The target was a hemerythrin domain-containing protein from Actinomycetes.

Target sequence: MDTADSPTAAESGAVHRVTALSHQLVEVHLWLRDQLDLLRSDPVPALGGPADASPADVPPDPAATLRAHCLSFCAAVDRHHGSEDTAVFPALADREPRLRPVLDQLAHDHVIVAAILERVAELASRLHDDPATRTSDIRGELDGLAVILESHFRYEERTITDALDQLGRDGTLGPAAFDPRVRPAAP

Starting binder: SKEEAKAAFLERLLEEVEVAKKRGKKNTIKAIIKYLLYFGKEFKMNPSKIKKIYKKILKILKK

Backbone model:
Amino acid sequence: MDTADSPTAAESGAVHRVTALSHQLVEVHLWLRDQLDLLRSDPVPALGGPADASPADVPPDPAATLRAHCLSFCAAVDRHHGSEDTAVFPALADREPRLRPVLDQLAHDHVIVAAILERVAELASRLHDDPATRTSDIRGELDGLAVILESHFRYEERTITDALDQLGRDGTLGPAAFDPRVRPAAP
Amino acid sequence: SKEEAKAAFLERLLEEVEVAKKRGKKNTIKAIIKYLLYFGKEFKMNPSKIKKIYKKILKILKK
Repeated sequence: MDTADSPTAAESGAVHRVTALSHQLVEVHLWLRDQLDLLRSDPVPALGGPADASPADVPPDPAATLRAHCLSFCAAVDRHHGSEDTAVFPALADREPRLRPVLDQLAHDHVIVAAILERVAELASRLHDDPATRTSDIRGELDGLAVILESHFRYEERTITDALDQLGRDGTLGPAAFDPRVRPAAP
Repeated sequence: SKEEAKAAFLERLLEEVEVAKKRGKKNTIKAIIKYLLYFGKEFKMNPSKIKKIYKKILKILKK
């Protein structure tokens, strides 16, 4: 057998079976929380802020920056929830039917979040028409969204993580269920 | 069921109002109230239930 222990680095490369899907979920949620916090800052500082303090090379348009970050954030959340709705939640429901009421609640949260994100995207798309009013409206939407997403993330993390990790060990979803590229969609 | 999911969501909103009040986040509470009214219409929730939740929010804010 198994002197195959020699290629420990190769075993690290195959570690996707060991990498808990619950850890991937928590990491995506932490990233989304951070992105939302950055968007709620005034101005949006971490992406084009004082680090570009060269006067001649300062990013020229705060409204365009806010618009781009809002649309990118909306897309990232939609992609994350879409993957859950179409792949992860059905697989969990098949494996653990007792979770169906919990998954129903999570899916309904996604509908509510999507409605808010649709309003944010609409406001952001017309931001240059009335920047002061639209920015204020966007901030209001994001403040409420932050509460809803935090409640949603905590509920999800406390209710499905054990089943999610078992599903990952079974190989049904594999590590691609929470595609690492979701995180590279960061600004 | 969808009705149970809607009810659970509304109960979780009350918890978030308490946290926001504790932290002095008045704009957050205003946003939650706006969403309560918006979602009541958008998802055709019973207006009586929405009013009951709104009254509970006001009660939390008075403490």

All structures and effects described here were predicted by a model, and none was measured in an experiment.

## Mutant 1: A5Y

The starting binder served as the first template. Its A5, in helix 1, rested against target Q105 and H108. The predicted outcome of A5Y was no real change in binding. The tyrosine also reached target I112 and hydrogen-bonded to D109, but the binder shifted and lost contacts, including that of its F9 with I112. Gains and losses may have cancelled.

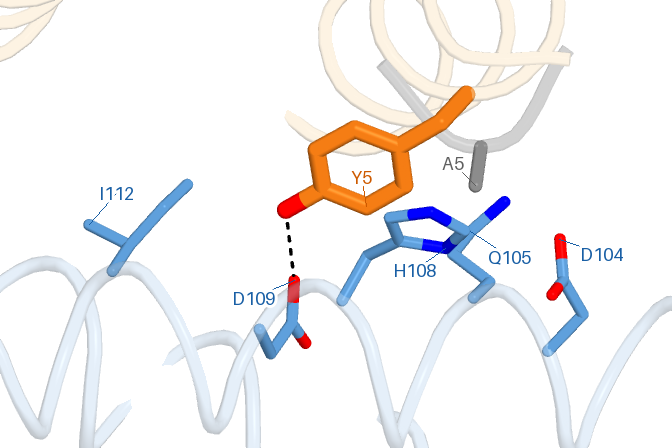
A5Y near target Q105, H108, D109 and I112, with the old side chain gray, the new one orange and target residues blue. In every panel, a dashed line is a polar contact in that particular model; some don't hold up in repeat predictions, and the text doesn't count them.

## Mutant 2: E16F

Binder E16, in helix 1, touched target V147 and S151 and formed a salt bridge with R154. E16F was notable for severely impairing predicted binding. The mutant could not be placed reliably on the target. A bulky ring probably suited this partly polar site poorly.

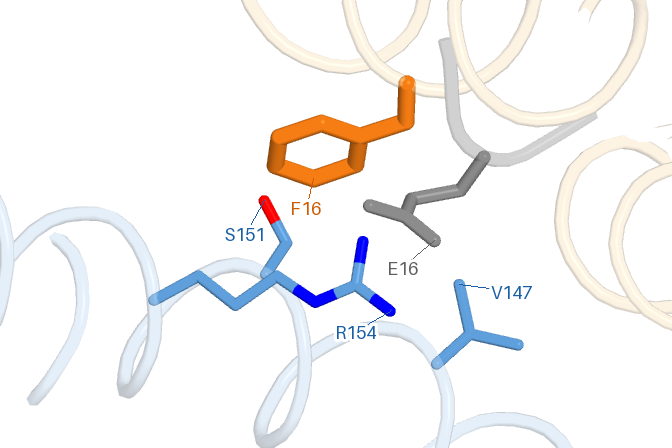
E16F with target V147, S151 and R154.

## Mutant 3: A5K

A5K put a long, positive side chain in place of the alanine beside target Q105 and H108. With it applied, binding was predicted to be reduced. No dependable binding arrangement emerged, so contacts could not explain the loss.

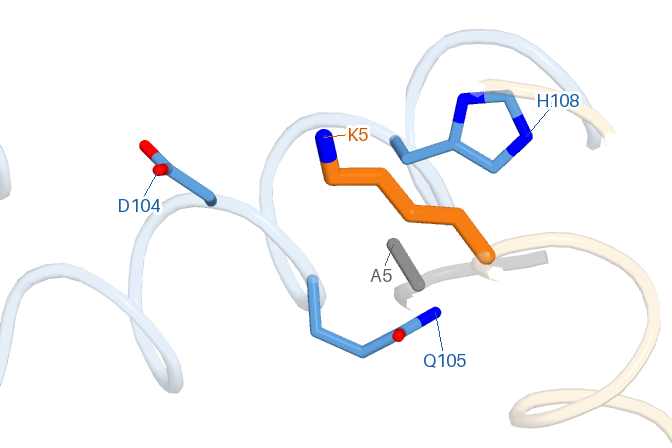
A5K with target D104, Q105 and H108.

## Mutant 4: Y38N

Binder Y38, in helix 2, lay against target R119. For Y38N, the computed verdict was no appreciable effect. The asparagine made no lasting contact, but new salt bridges appeared, including one from binder E42 to R119, which may have compensated for the ring.

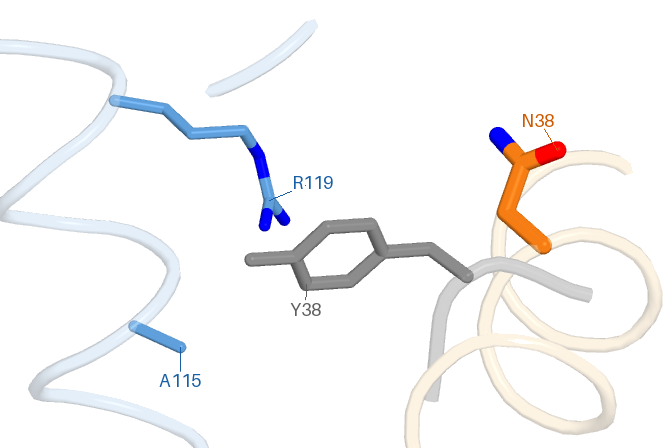
Y38N with target A115 and R119.

## Mutant 5: R12Q

Binder R12, in helix 1, formed a salt bridge with target D109, hydrogen-bonded to S151 and leaned on Y155. The outcome of R12Q was a large loss of predicted binding. The binder's placement became uncertain. Glutamine, shorter and uncharged, probably could not engage those partners together.

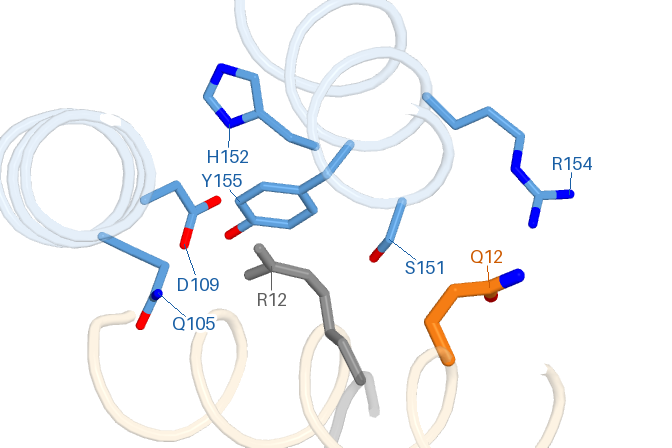
R12Q with target D109, S151 and Y155.

## Mutant 6: E16M

E16M replaced the glutamate paired with target R154 by a flexible, nonpolar residue. It merited a look because it weakened modelled binding, though less than E16F had. Again there was no trustworthy bound structure. Both results suggested that this position needed a polar side chain.

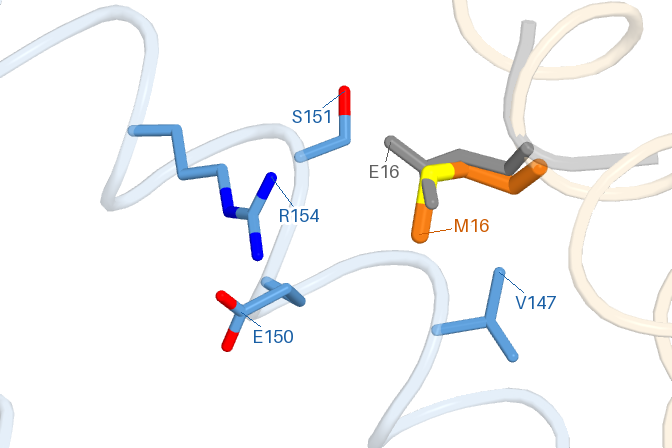
E16M with target V147, E150, S151 and R154.

## Mutant 7: A8N

Binder A8, in helix 1, touched target Q105. With A8N applied, binding was predicted to be enhanced, and this mutant became the template. The asparagine touched the same residue with no new hydrogen bond, so the contacts left the gain unexplained.

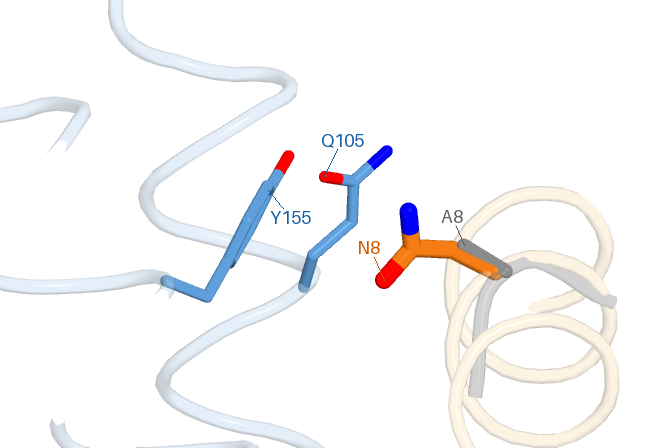
A8N with target Q105 and Y155.

## Mutant 8: I32S

Binder I32, in helix 2, sat against target V147. I32S was computed to be about neutral. The serine only grazed target G144 and V147, while binder E16 gained contact with target E150. Hydrophobic bulk here appeared dispensable, though the template kept its isoleucine.

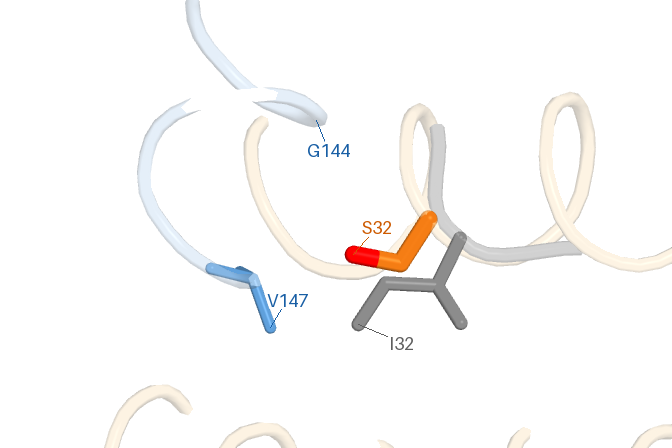
I32S with target G144 and V147.

## Mutant 9: K6D

Binder K6, in helix 1, lay against target H108. The outcome of K6D was a large gain in predicted binding, and the mutation joined A8N in the template. The aspartate hydrogen-bonded to H108. Among other adjustments, the backbone of binder A5 hydrogen-bonded to target Q105, and binder L13 met target I148. A carboxylate probably suited H108 better than lysine did, since histidine can donate a hydrogen bond and carry positive charge.

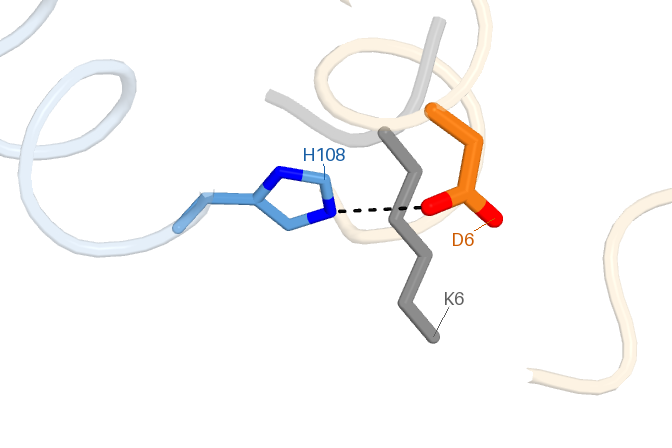
K6D with target H108.

## Mutant 10: E4Y

Binder E4, early in helix 1, only brushed target Q105. E4Y was informative in that it hardly moved predicted binding. The tyrosine made the same marginal contact, suggesting that the position lay outside the working interface.

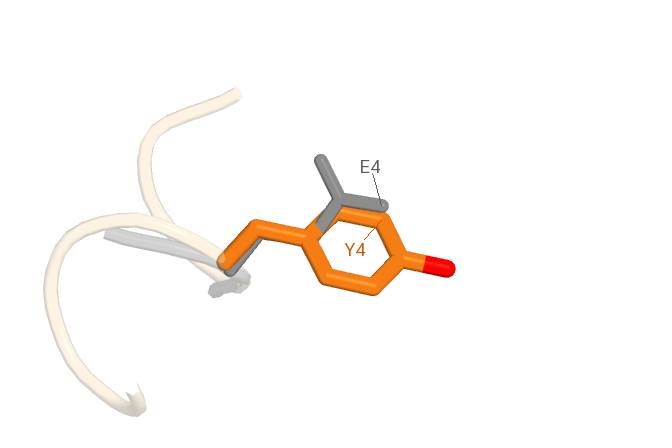
E4Y, with no target residue near enough to be drawn.

## Mutant 11: E16Q

In the template, E16 touched target V147, E150 and S151 and held its salt bridge with R154. With E16Q applied, modelled binding improved, and the mutation was carried forward. The glutamine kept only the S151 contact. Binder I32 gained contact with target G144, while binder E15 lost a salt bridge with target R158 and binder F39 left target I148.

These contacts did not explain the gain. Perhaps removing a negative charge near target E150 helped, provided the side chain stayed polar, as phenylalanine and methionine had not.

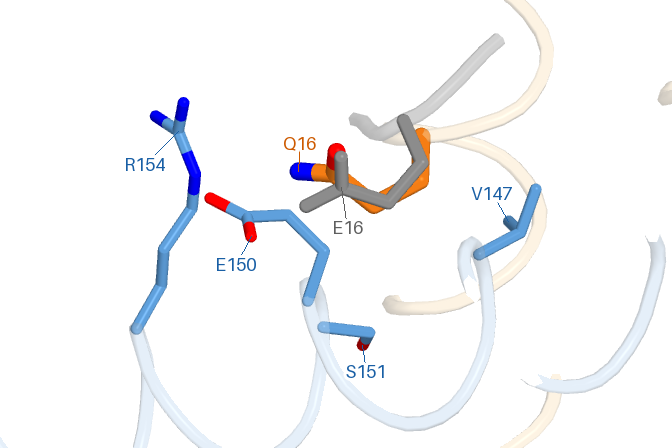
E16Q with target V147, E150, S151 and R154.

## Mutant 12: Y38F

Y38F removed the hydroxyl from the binder ring that rested on target R119. The prediction was essentially no effect. The phenylalanine kept that contact and added target A115. Together with Y38N, this suggested that neither hydroxyl nor ring was essential.

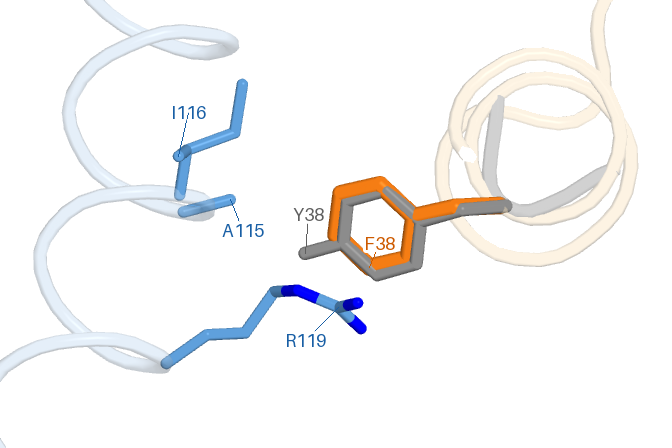
Y38F with target A115, I116 and R119.

## Mutant 13: N8S

The template's N8 sat against target Q105. The outcome of N8S was a loss of predicted binding. Serine kept the contact and even hydrogen-bonded to Q105, but binder A5 lost its backbone hydrogen bond to that residue, and binder F9 parted from target H108. Asparagine may have seated this end of the helix better than the smaller serine or alanine.

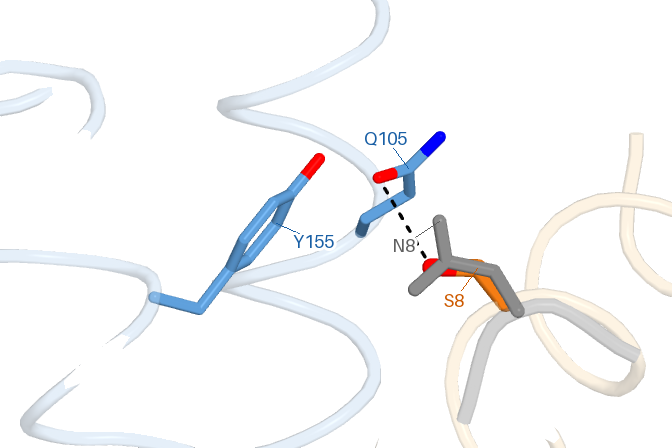
N8S with target Q105 and Y155.

## Mutant 14: D6N

The template's D6 hydrogen-bonded to target H108. D6N deserved attention because it sharply impaired computed binding. The hydrogen bond survived, although binder F9 lost contact with H108 and packing along helix 2 changed. Since both neutral asparagine and positive lysine fared far worse than aspartate, the negative charge was probably what mattered.

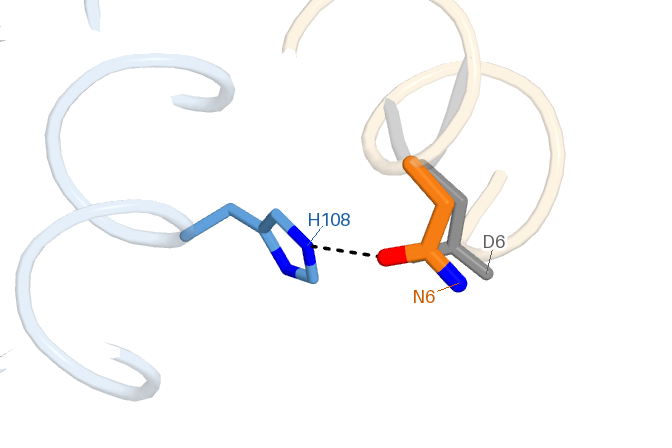
D6N with target H108.

## Mutant 15: R12S

Binder R12 still linked target D109, S151 and Y155. With R12S applied, binding was predicted to be greatly reduced. No convincing complex formed, as with R12Q. Even the improved template apparently depended on arginine's reach and charge.

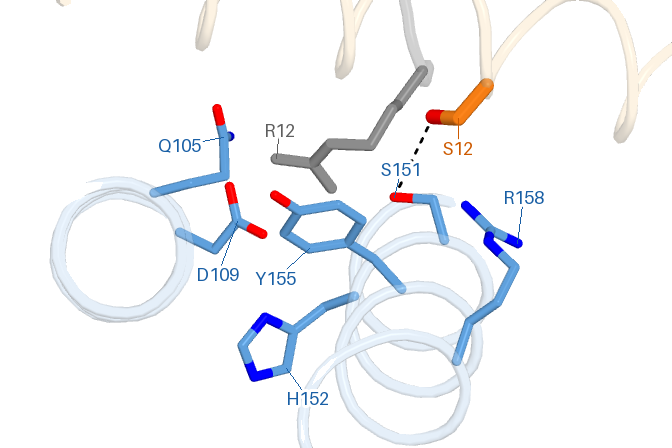
R12S with target D109, S151 and Y155.

## Mutant 16: A5K

Binder A5 now touched target H108 and hydrogen-bonded through its backbone to Q105. On this template, A5K was computed to be roughly neutral and was not kept. The lysine preserved both interactions and also lay against Q105. The same mutation had hurt the starting binder, so the intervening mutations may together have made the interface more tolerant.

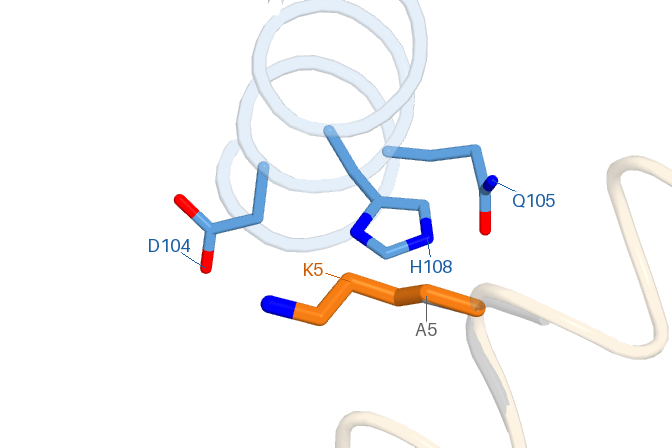
A5K with target D104, Q105 and H108.

## Mutant 17: E4K

E4K reversed the charge of the binder residue that skimmed target Q105. The predicted outcome was no real change in binding. Lysine scarcely reached Q105 either, which, like E4Y, pointed to a peripheral position.

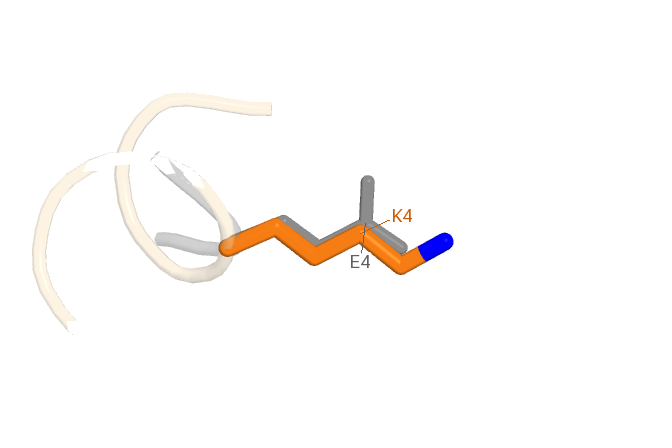
E4K, with no target residue near enough to be drawn.

## The final design and what the predictions favored

The best design carried K6D, A8N and E16Q, all in helix 1. It was predicted to bind far better than the starting binder, with a confidently modelled interface.

Final binder: SKEEADANFLERLLEQVEVAKKRGKKNTIKAIIKYLLYFGKEFKMNPSKIKKIYKKILKILKK

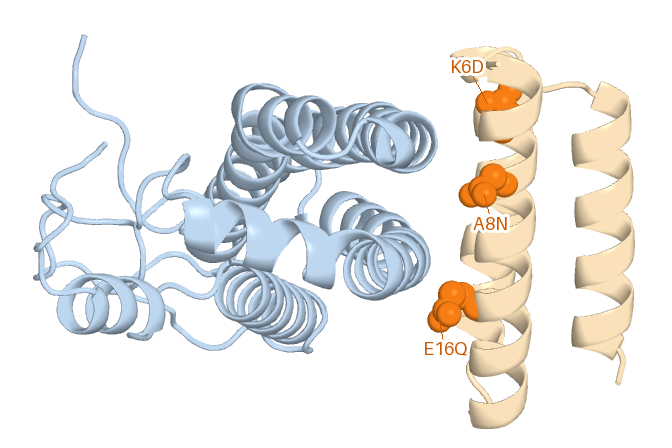
The final complex, with the target pale blue, the binder pale orange and the side chains changed by K6D, A8N and E16Q as orange spheres.

On binder helix 1, the predictions favored specific polar chemistry. The strongest preferences were for arginine at position 12, spanning target D109, S151 and Y155, and negatively charged aspartate at position 6, beside target H108. Neutral amides did best at position 8, with asparagine against target Q105, and at position 16, with glutamine against target S151.

Binder F9, L13, F39 and F43 covered a hydrophobic patch comprising target I112, A115, V147 and I148. Binder Y35 lay against target I116, G144 and I148 and hydrogen-bonded to E141. These binder residues were never mutated, so the case for keeping them rested on the modelled structure alone. Binder positions 4, 32 and 38 tolerated the substitutions tried, and nothing tried at position 5 beat alanine.

The predictions argued against replacing binder R12 with a shorter, neutral residue, giving up the negative charge at position 6, shrinking N8 or making position 16 hydrophobic. They favored matching charge and polarity to each site around the hydrophobic patch over simply adding contacts.